Mutations in a minibinder against a Priestia megaterium polysaccharide deacetylase family protein

The target was a polysaccharide deacetylase family protein from Priestia megaterium.

Target sequence: MNQNIPQYVALTFDDGPSAYTVSILDILKKYNISATFFVVGSEVKKFPNIIQRIYREKHIIGNHTWNHPDITTLSKNELWKEINSTNIQIKKIIGHSPDLFRPPYSSINDKNADAIKKFGMTSVLWNVDSKDWKEKSPLSIQKNVISGIKKKQSHCNA

Starting binder sequence: MKKLLKVELPDAGLVLIVEEDENGRFTLILKTPDQEAVIRDLEVGSPYRRIRFSGKPKITVDHFVVPVDESRLVLFVTIREERRRR

In silico complex, binder last:
């Protein structure tokens, strides 16, 4: 029963950065909203100034692979390259690797998940089976995402 | 209903509104000039839905509700551009 439980919204954007990302950042700043951006490494390379702005304006940056493949189709070495290349590009721009990963298409298997963990990252999916939320939810990382969204107030009246 | 969030994103003209009722259920309202989706009674365990908007860029919105900490519910809203580069 969830009566009288405080309600919050976590806003996330996948597949950027792009030209649209600048407009999104302007709106988020206007409303004083922090969000999470799962970025594609090839796009990070094209728009490093947008990544700098995401970080400077206190949004969270996550890894969304280099080329947006379905990672369940990749060999171990191919997966490593997709993740590592993206982390290197992000680190070059903001000084550290991201803590969060989101697989393209929300497609991930147990071998992929183990590899992601070895990078020290937590996987964040689009859709969480209600049975799995307690065991697969990265509560410590979700707290960081929630804190960003609530920076001004816990009631979320934007 | 209490409005938790209203933002107008310039991509495809998407207006995103989140409201809650007294029982802690969310309503997610998504509007573009050509389309509207209203997803009511969202709570922990609500079925996953994917909503696609055909504007420029094409936008897909996904959502789910999860409890975090001992006493908080969060509606996750993910916005994805469907437009791909070669």
């Amino acid at each position: 029963m969830n009566q009288n439980i405080p309600q919050y919204v976590a806003l996330t954007f996948d597949d950027g950065p792009s030209a649209y990302t600048v407009s999104i950042l302007d709106i988020l700043k206007k409303y004083n909203i922090s969000a999470t951006f799962f970025v594609v490494g090839s796009e990070v390379k094209k728009f490093p100034n947008i990544i700098q702005r995401i970080y400077r304006e206190k949004h969270i940056i996550g890894n969304h692979t280099w080329n947006h493949p379905d990672i369940t189709t990749l060999s171990k070495n191919e997966l490593w390259k997709e993740i590592n290349s993206t982390n290197i590009q992000i680190k070059k721009i903001i000084g550290h690797s991201p803590d969060l990963f989101r697989p393209p298409y929300s497609s991930i298997n147990d071998k992929n998940a183990d590899a992601i963990k070895k990078f020290g990252m937590t996987s964040v999916l689009w859709n969480v089976d209600s049975k799995d939320w307690k065991e697969k939810s990265p509560l410590s990382i979700q707290k960081n995402v929630i804190s960003g969204i609530k920076k001004k107030q816990s009631h979320c009246n934007a | 209903m209490k409005k938790l969030l209203k933002v107008e994103l310039p991509d495809a003209g998407l207006v995103l509104i989140v409201e809650e009722d007294e029982n802690g259920r969310f309503t997610l309202i998504l509007k573009t000039p050509d389309q509207e989706a209203v997803i009511r009674d969202l709570e922990v365990g609500s079925p996953y839905r994917r909503i696609r908007f055909s504007g420029k860029p094409k936008i897909t919105v996904d959502h789910f509700v999860v409890p975090v900490d001992e006493s908080r519910l969060v509606l996750f809203v993910t916005i994805r551009e469907e437009r791909r580069r070669r």

Every structure and binding outcome described here was predicted by computation, and none was measured.

The first design introduced L75A+I79F into binder strand 7. L75 had formed backbone hydrogen bonds with target Y8 and A10, and I79 with target T12 and D14, while also contacting target F13. The calculation strongly disfavored the pair, and the starting binder remained the incumbent. No reliable complex emerged, so the loss could not be traced to particular contacts or to either mutation.

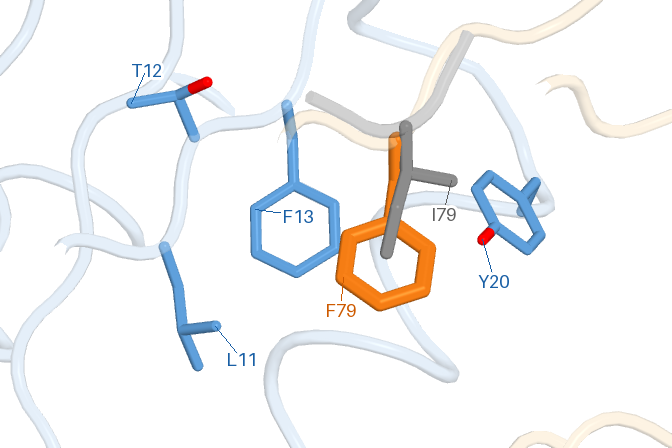
I79F is shown with target L11, T12, F13 and Y20, the old side chain in gray, the new one in orange and target residues in blue, as in the other close-ups. These views use one predicted model apiece and draw its polar contacts as dashes; the description keeps to bonds found in a majority of the models.

R50Y+R84Y replaced two loop arginines, which had rested against target W126 and H68, respectively. This design ranked worse. Y84 reached target D15 and V40 as well as H68, but Y50 found no lasting partner. The binder also shifted, and its L4, L5 and V18 left target V9, a hydrophobic loss that may have outweighed the gains.

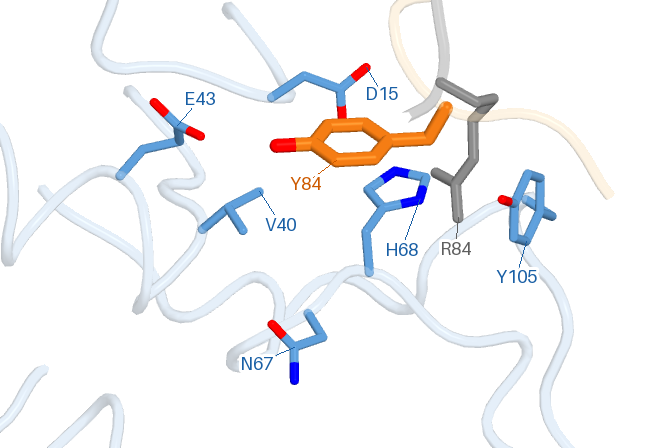
R84Y is shown with target D15, V40, E43, N67, H68 and Y105, the old binder superposed on the new pose.

In V66I+F76Y, the strand 6 valine had contacted target W133, and the strand 7 phenylalanine target A10 and Q142. Predicted affinity was lower. I66 added Q142 to its contacts, while Y76 kept A10 and exchanged Q142 for target V145. Both side chains grew, so crowding near Q142 was one possible cause.

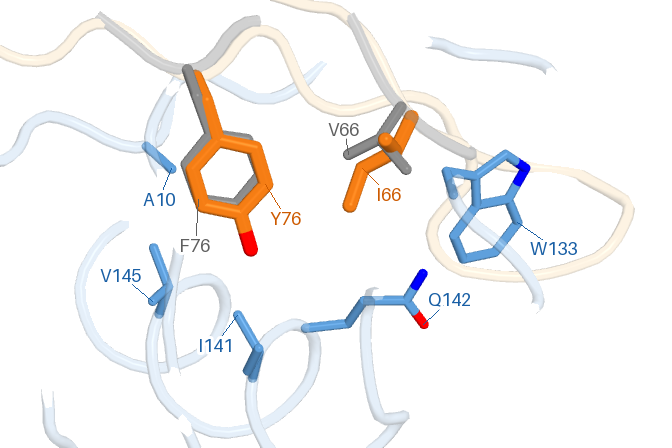
F76Y and V66I are shown with target A10, W133, I141, Q142 and V145.

K2S changed a strand 1 lysine that had no persistent contact with the target. The ranking was essentially unchanged, and the incumbent stayed. Serine made no lasting contact either, suggesting that this position contributed little.

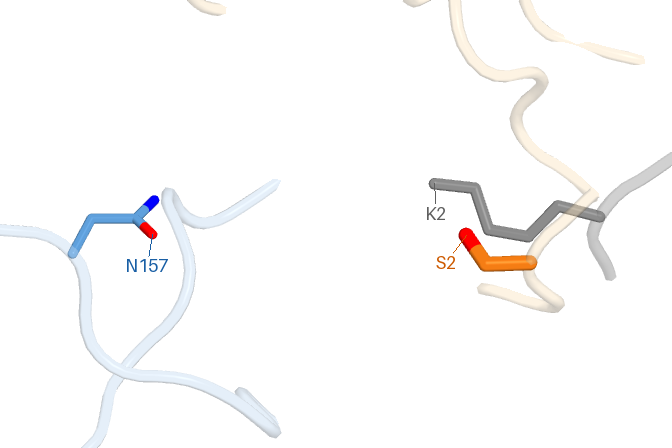
K2S is shown with target N157.

I79F was then made alone, at the isoleucine that paired with target T12 and D14 and lay against F13. The modelled interface deteriorated. F79 kept those contacts, but the binder moved, losing its packing on target V9 as its R25 and F26 met target I5, P6 and Y8. The aromatic ring probably could not be accommodated in the original pose.

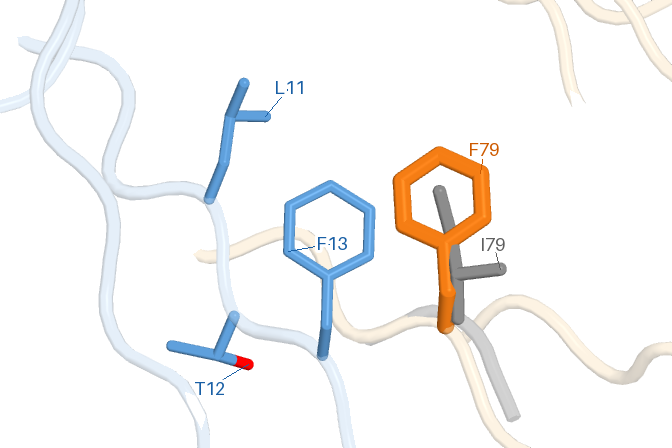
I79F is shown with target L11, T12 and F13.

K6I+K56I replaced a strand 1 lysine that grazed target Y31 and a loop lysine with no regular partner. By the model, this design was less likely to bind. I6 settled against Y31, whereas I56 stayed out of contact. Binder L4, L5 and V18 again lost target V9, which may have cost more than the added hydrophobic contact supplied.

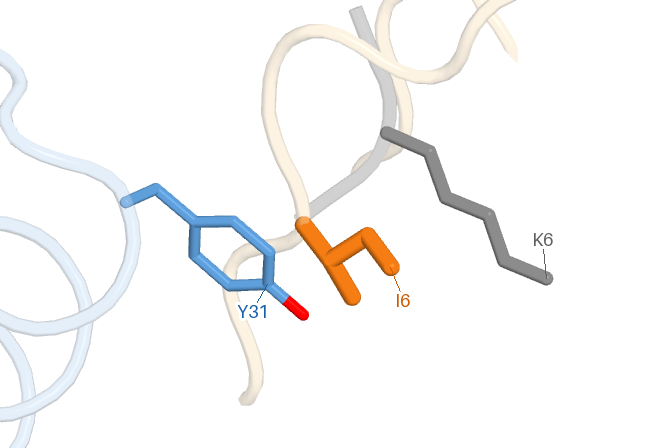
K6I is shown with target Y31.

V7A shortened a strand 1 residue at the margin of target I27 and I33. It was disfavored by the calculation. A7 contacted I27, but in a displaced pose that once more gave up the packing around target V9. The valine may have served as a spacer that held the binder in position.

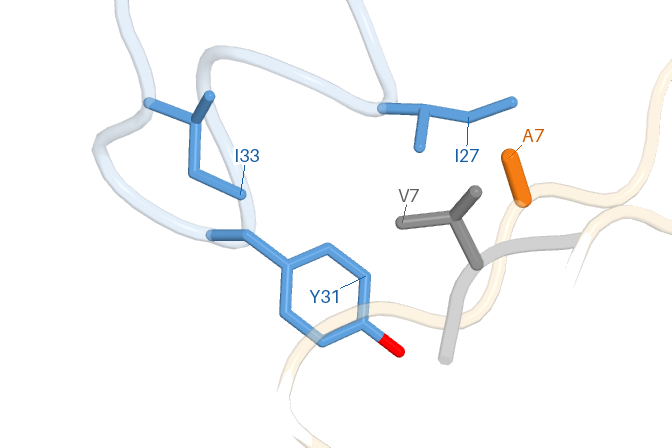
V7A is shown with target I27, Y31 and I33.

S71I+L73T altered the start of strand 7 and the preceding loop. S71 had brushed target I5 and P6, while L73 had contacted target Q7 and formed backbone hydrogen bonds with P6 and Y8. The design ranked far worse and yielded no dependable pose. A smaller, polar side chain at 73 might have undermined the strand pairing, although S71I could also have been responsible.

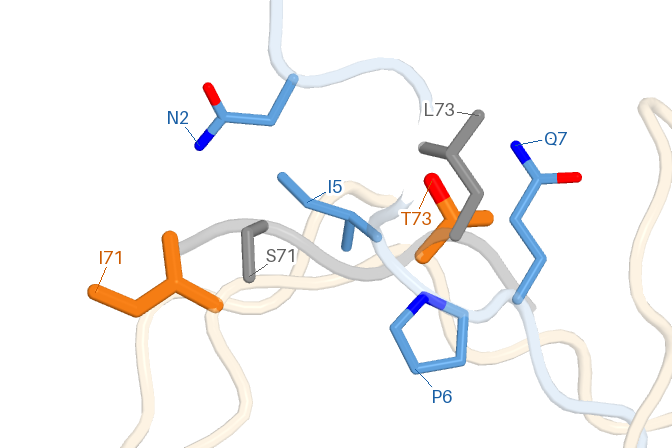
L73T and S71I are shown with target N2, I5, P6 and Q7.

D11E+I59L combined a change at a loop aspartate, which lay against target Y20, with one at a strand 6 isoleucine lacking stable target contacts. The modelled interface improved, and this design became the incumbent. E11 kept Y20 and hydrogen-bonded to target S23, while L59 only skimmed Y20. Binder P10 gained a backbone hydrogen bond to Y20, and binder V7 packed against target I33. The longer reach of glutamate toward this helix was a plausible explanation, but the two mutations were not separated.

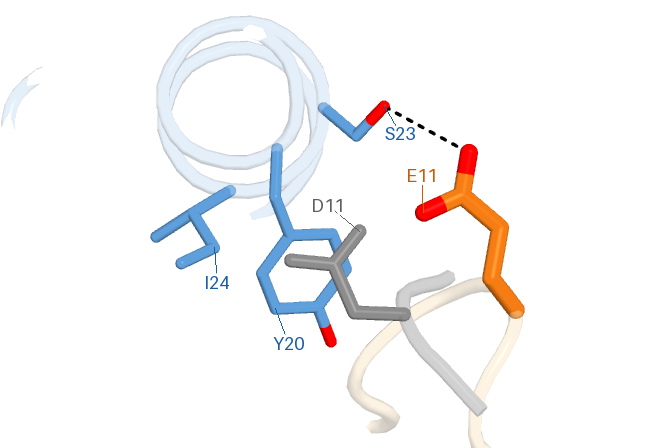
D11E is shown with target Y20, S23 and I24.

P10L+V74T was built on that incumbent. The loop proline had contacted target Y20, S23 and I27, and the strand 7 valine target Y8, A10 and I146. Predicted affinity was much lower. L10 lay against Y20 and target I24 without the backbone hydrogen bond, and binder E11 lost both Y20 and S23. T74 kept the valine's neighbors and added target V9. Removing proline may have loosened the loop, and threonine may have placed a hydroxyl in a largely nonpolar site.

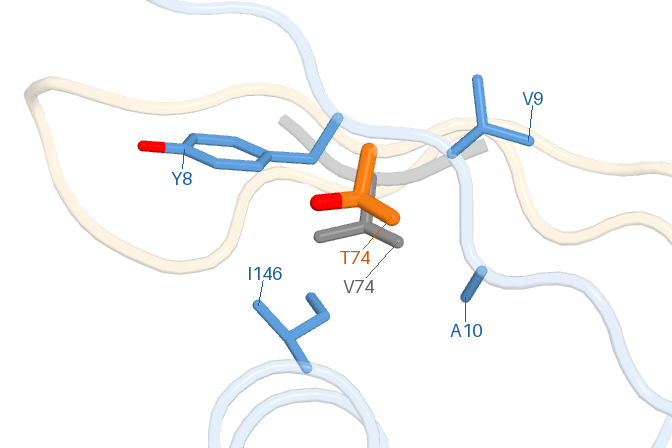
V74T is shown with target Y8, V9, A10 and I146.

I79F was next introduced into the D11E+I59L background, where isoleucine still paired with target T12 and D14 and contacted F13. The result ranked far below the incumbent, and the binder could not be placed reliably. Together with the earlier single mutant, this suggested limited room beside F13.

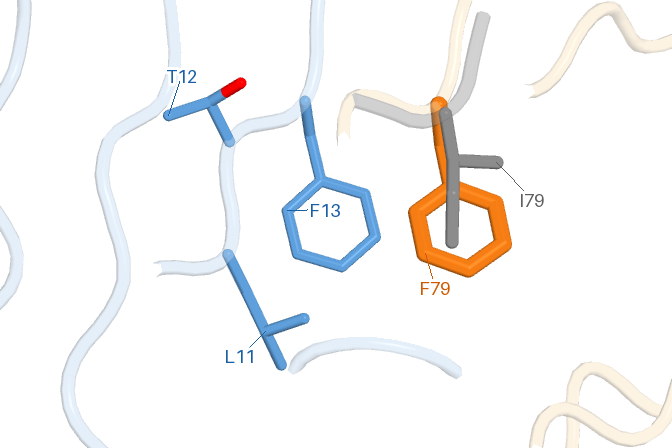
I79F is shown with target L11, T12 and F13.

K2I+E20M changed the noncontacting lysine of strand 1 and a strand 2 glutamate that lay against target Q7. The calculation showed no clear preference, so neither mutation was kept. I2 remained unengaged and M20 retained Q7, a contact that apparently did not require a negative charge.

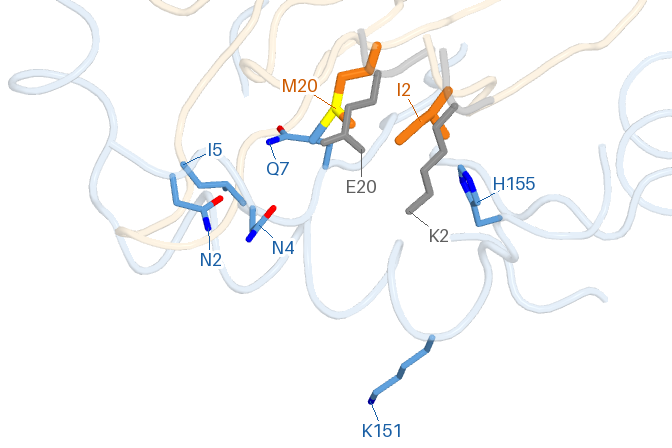
E20M and K2I are shown with target N2, N4, I5, Q7, K151 and H155.

F64V+L75A reduced two hydrophobic side chains. F64, in strand 6, had covered target L125, W126 and N127, and L75 had paired with target Y8 and A10. The modelled interface deteriorated sharply. V64 retained only W126. A75 kept the backbone hydrogen bonds and contacted target P6 and V9, but the pose shifted and binder V7 left target Y31 and I33. Lost nonpolar bulk at either position probably mattered, even with the local strand pairing intact.

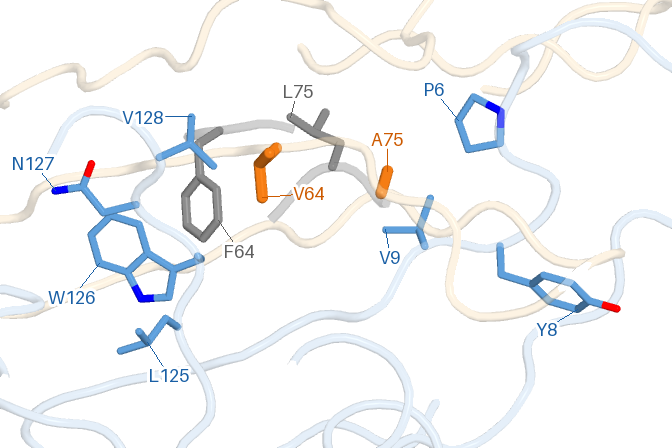
L75A and F64V are shown with target P6, Y8, V9, L125, W126, N127 and V128.

F76H replaced the strand 7 ring that contacted target A10, Q142 and V145. The calculation favored this design, which became the incumbent. H76 retained only A10, and binder T78 now packed against target T12 but lost its hydrogen bond there and its contact with W126. These contacts did not explain the gain. A smaller, more polar ring may have fitted better, consistent with the poorer result for the design containing the larger tyrosine.

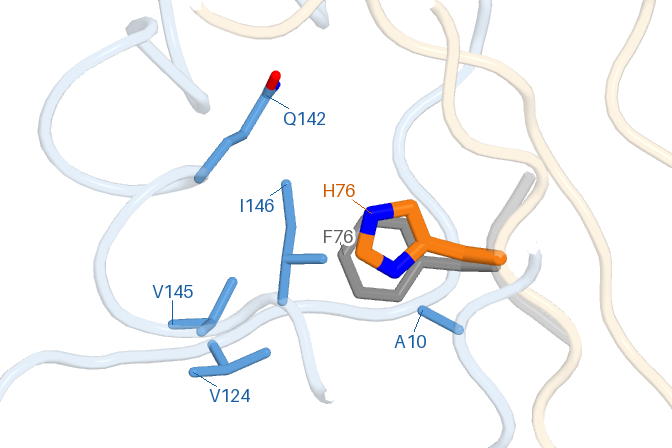
F76H is shown with target A10, V124, Q142, V145 and I146.

E11L revisited the loop glutamate, which contacted target Y20 and hydrogen-bonded to S23. Predicted affinity was higher, and the mutation was kept. L11 gave up the hydrogen bond but nestled among target F13, Y20 and I24, and binder P10 also gained I24. This site appeared to reward reach beyond that of aspartate, and nonpolar burial more than a polar bond.

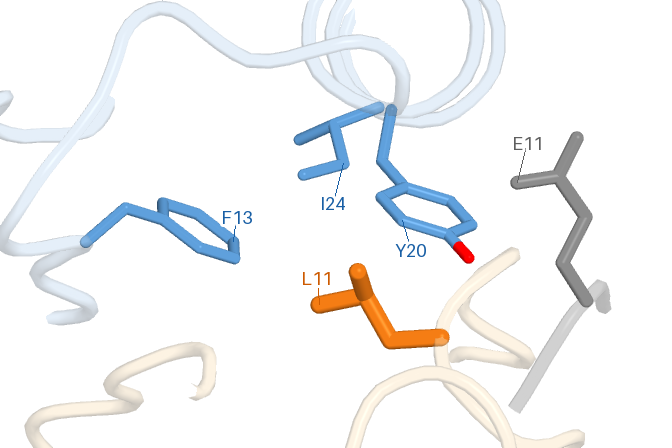
E11L is shown with target F13, Y20 and I24, the old binder superposed on the new pose.

The best design overall carried D11L+I59L+F76H relative to the starting binder. It ranked far better than the start, and its interface was predicted with confidence.

Final binder sequence: MKKLLKVELPLAGLVLIVEEDENGRFTLILKTPDQEAVIRDLEVGSPYRRIRFSGKPKLTVDHFVVPVDESRLVLHVTIREERRRR

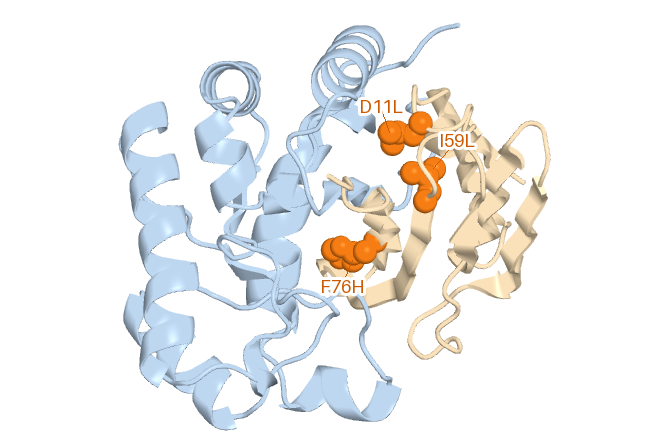
The whole final complex is shown with the target in pale blue, the binder in pale orange and side chains that differ from the start as orange spheres.

Overall, the predictions favored a binder whose strand 7 paired with the target backbone from Y8 to D14 through L73, L75, V77 and I79. Along that strand they preferred isoleucine to phenylalanine at 79 and histidine to phenylalanine at 76. On one flank they favored leucine at binder position 11, against target F13, Y20 and I24, and valine over alanine at 7, near target Y31 and I33. On the other flank, the best design kept F64 and R50 against target W126. Binder position 2 tolerated both polar and nonpolar replacements, and the contribution of L59 remained unresolved.

The predictions argued against changes that pulled binder L4, L5 and V18 off target V9, even when new contacts formed elsewhere. They also suggested avoiding loss of the proline at binder position 10, smaller side chains at 64 and 75, and polar ones at 73 and 74, although each of these was tested only alongside another mutation.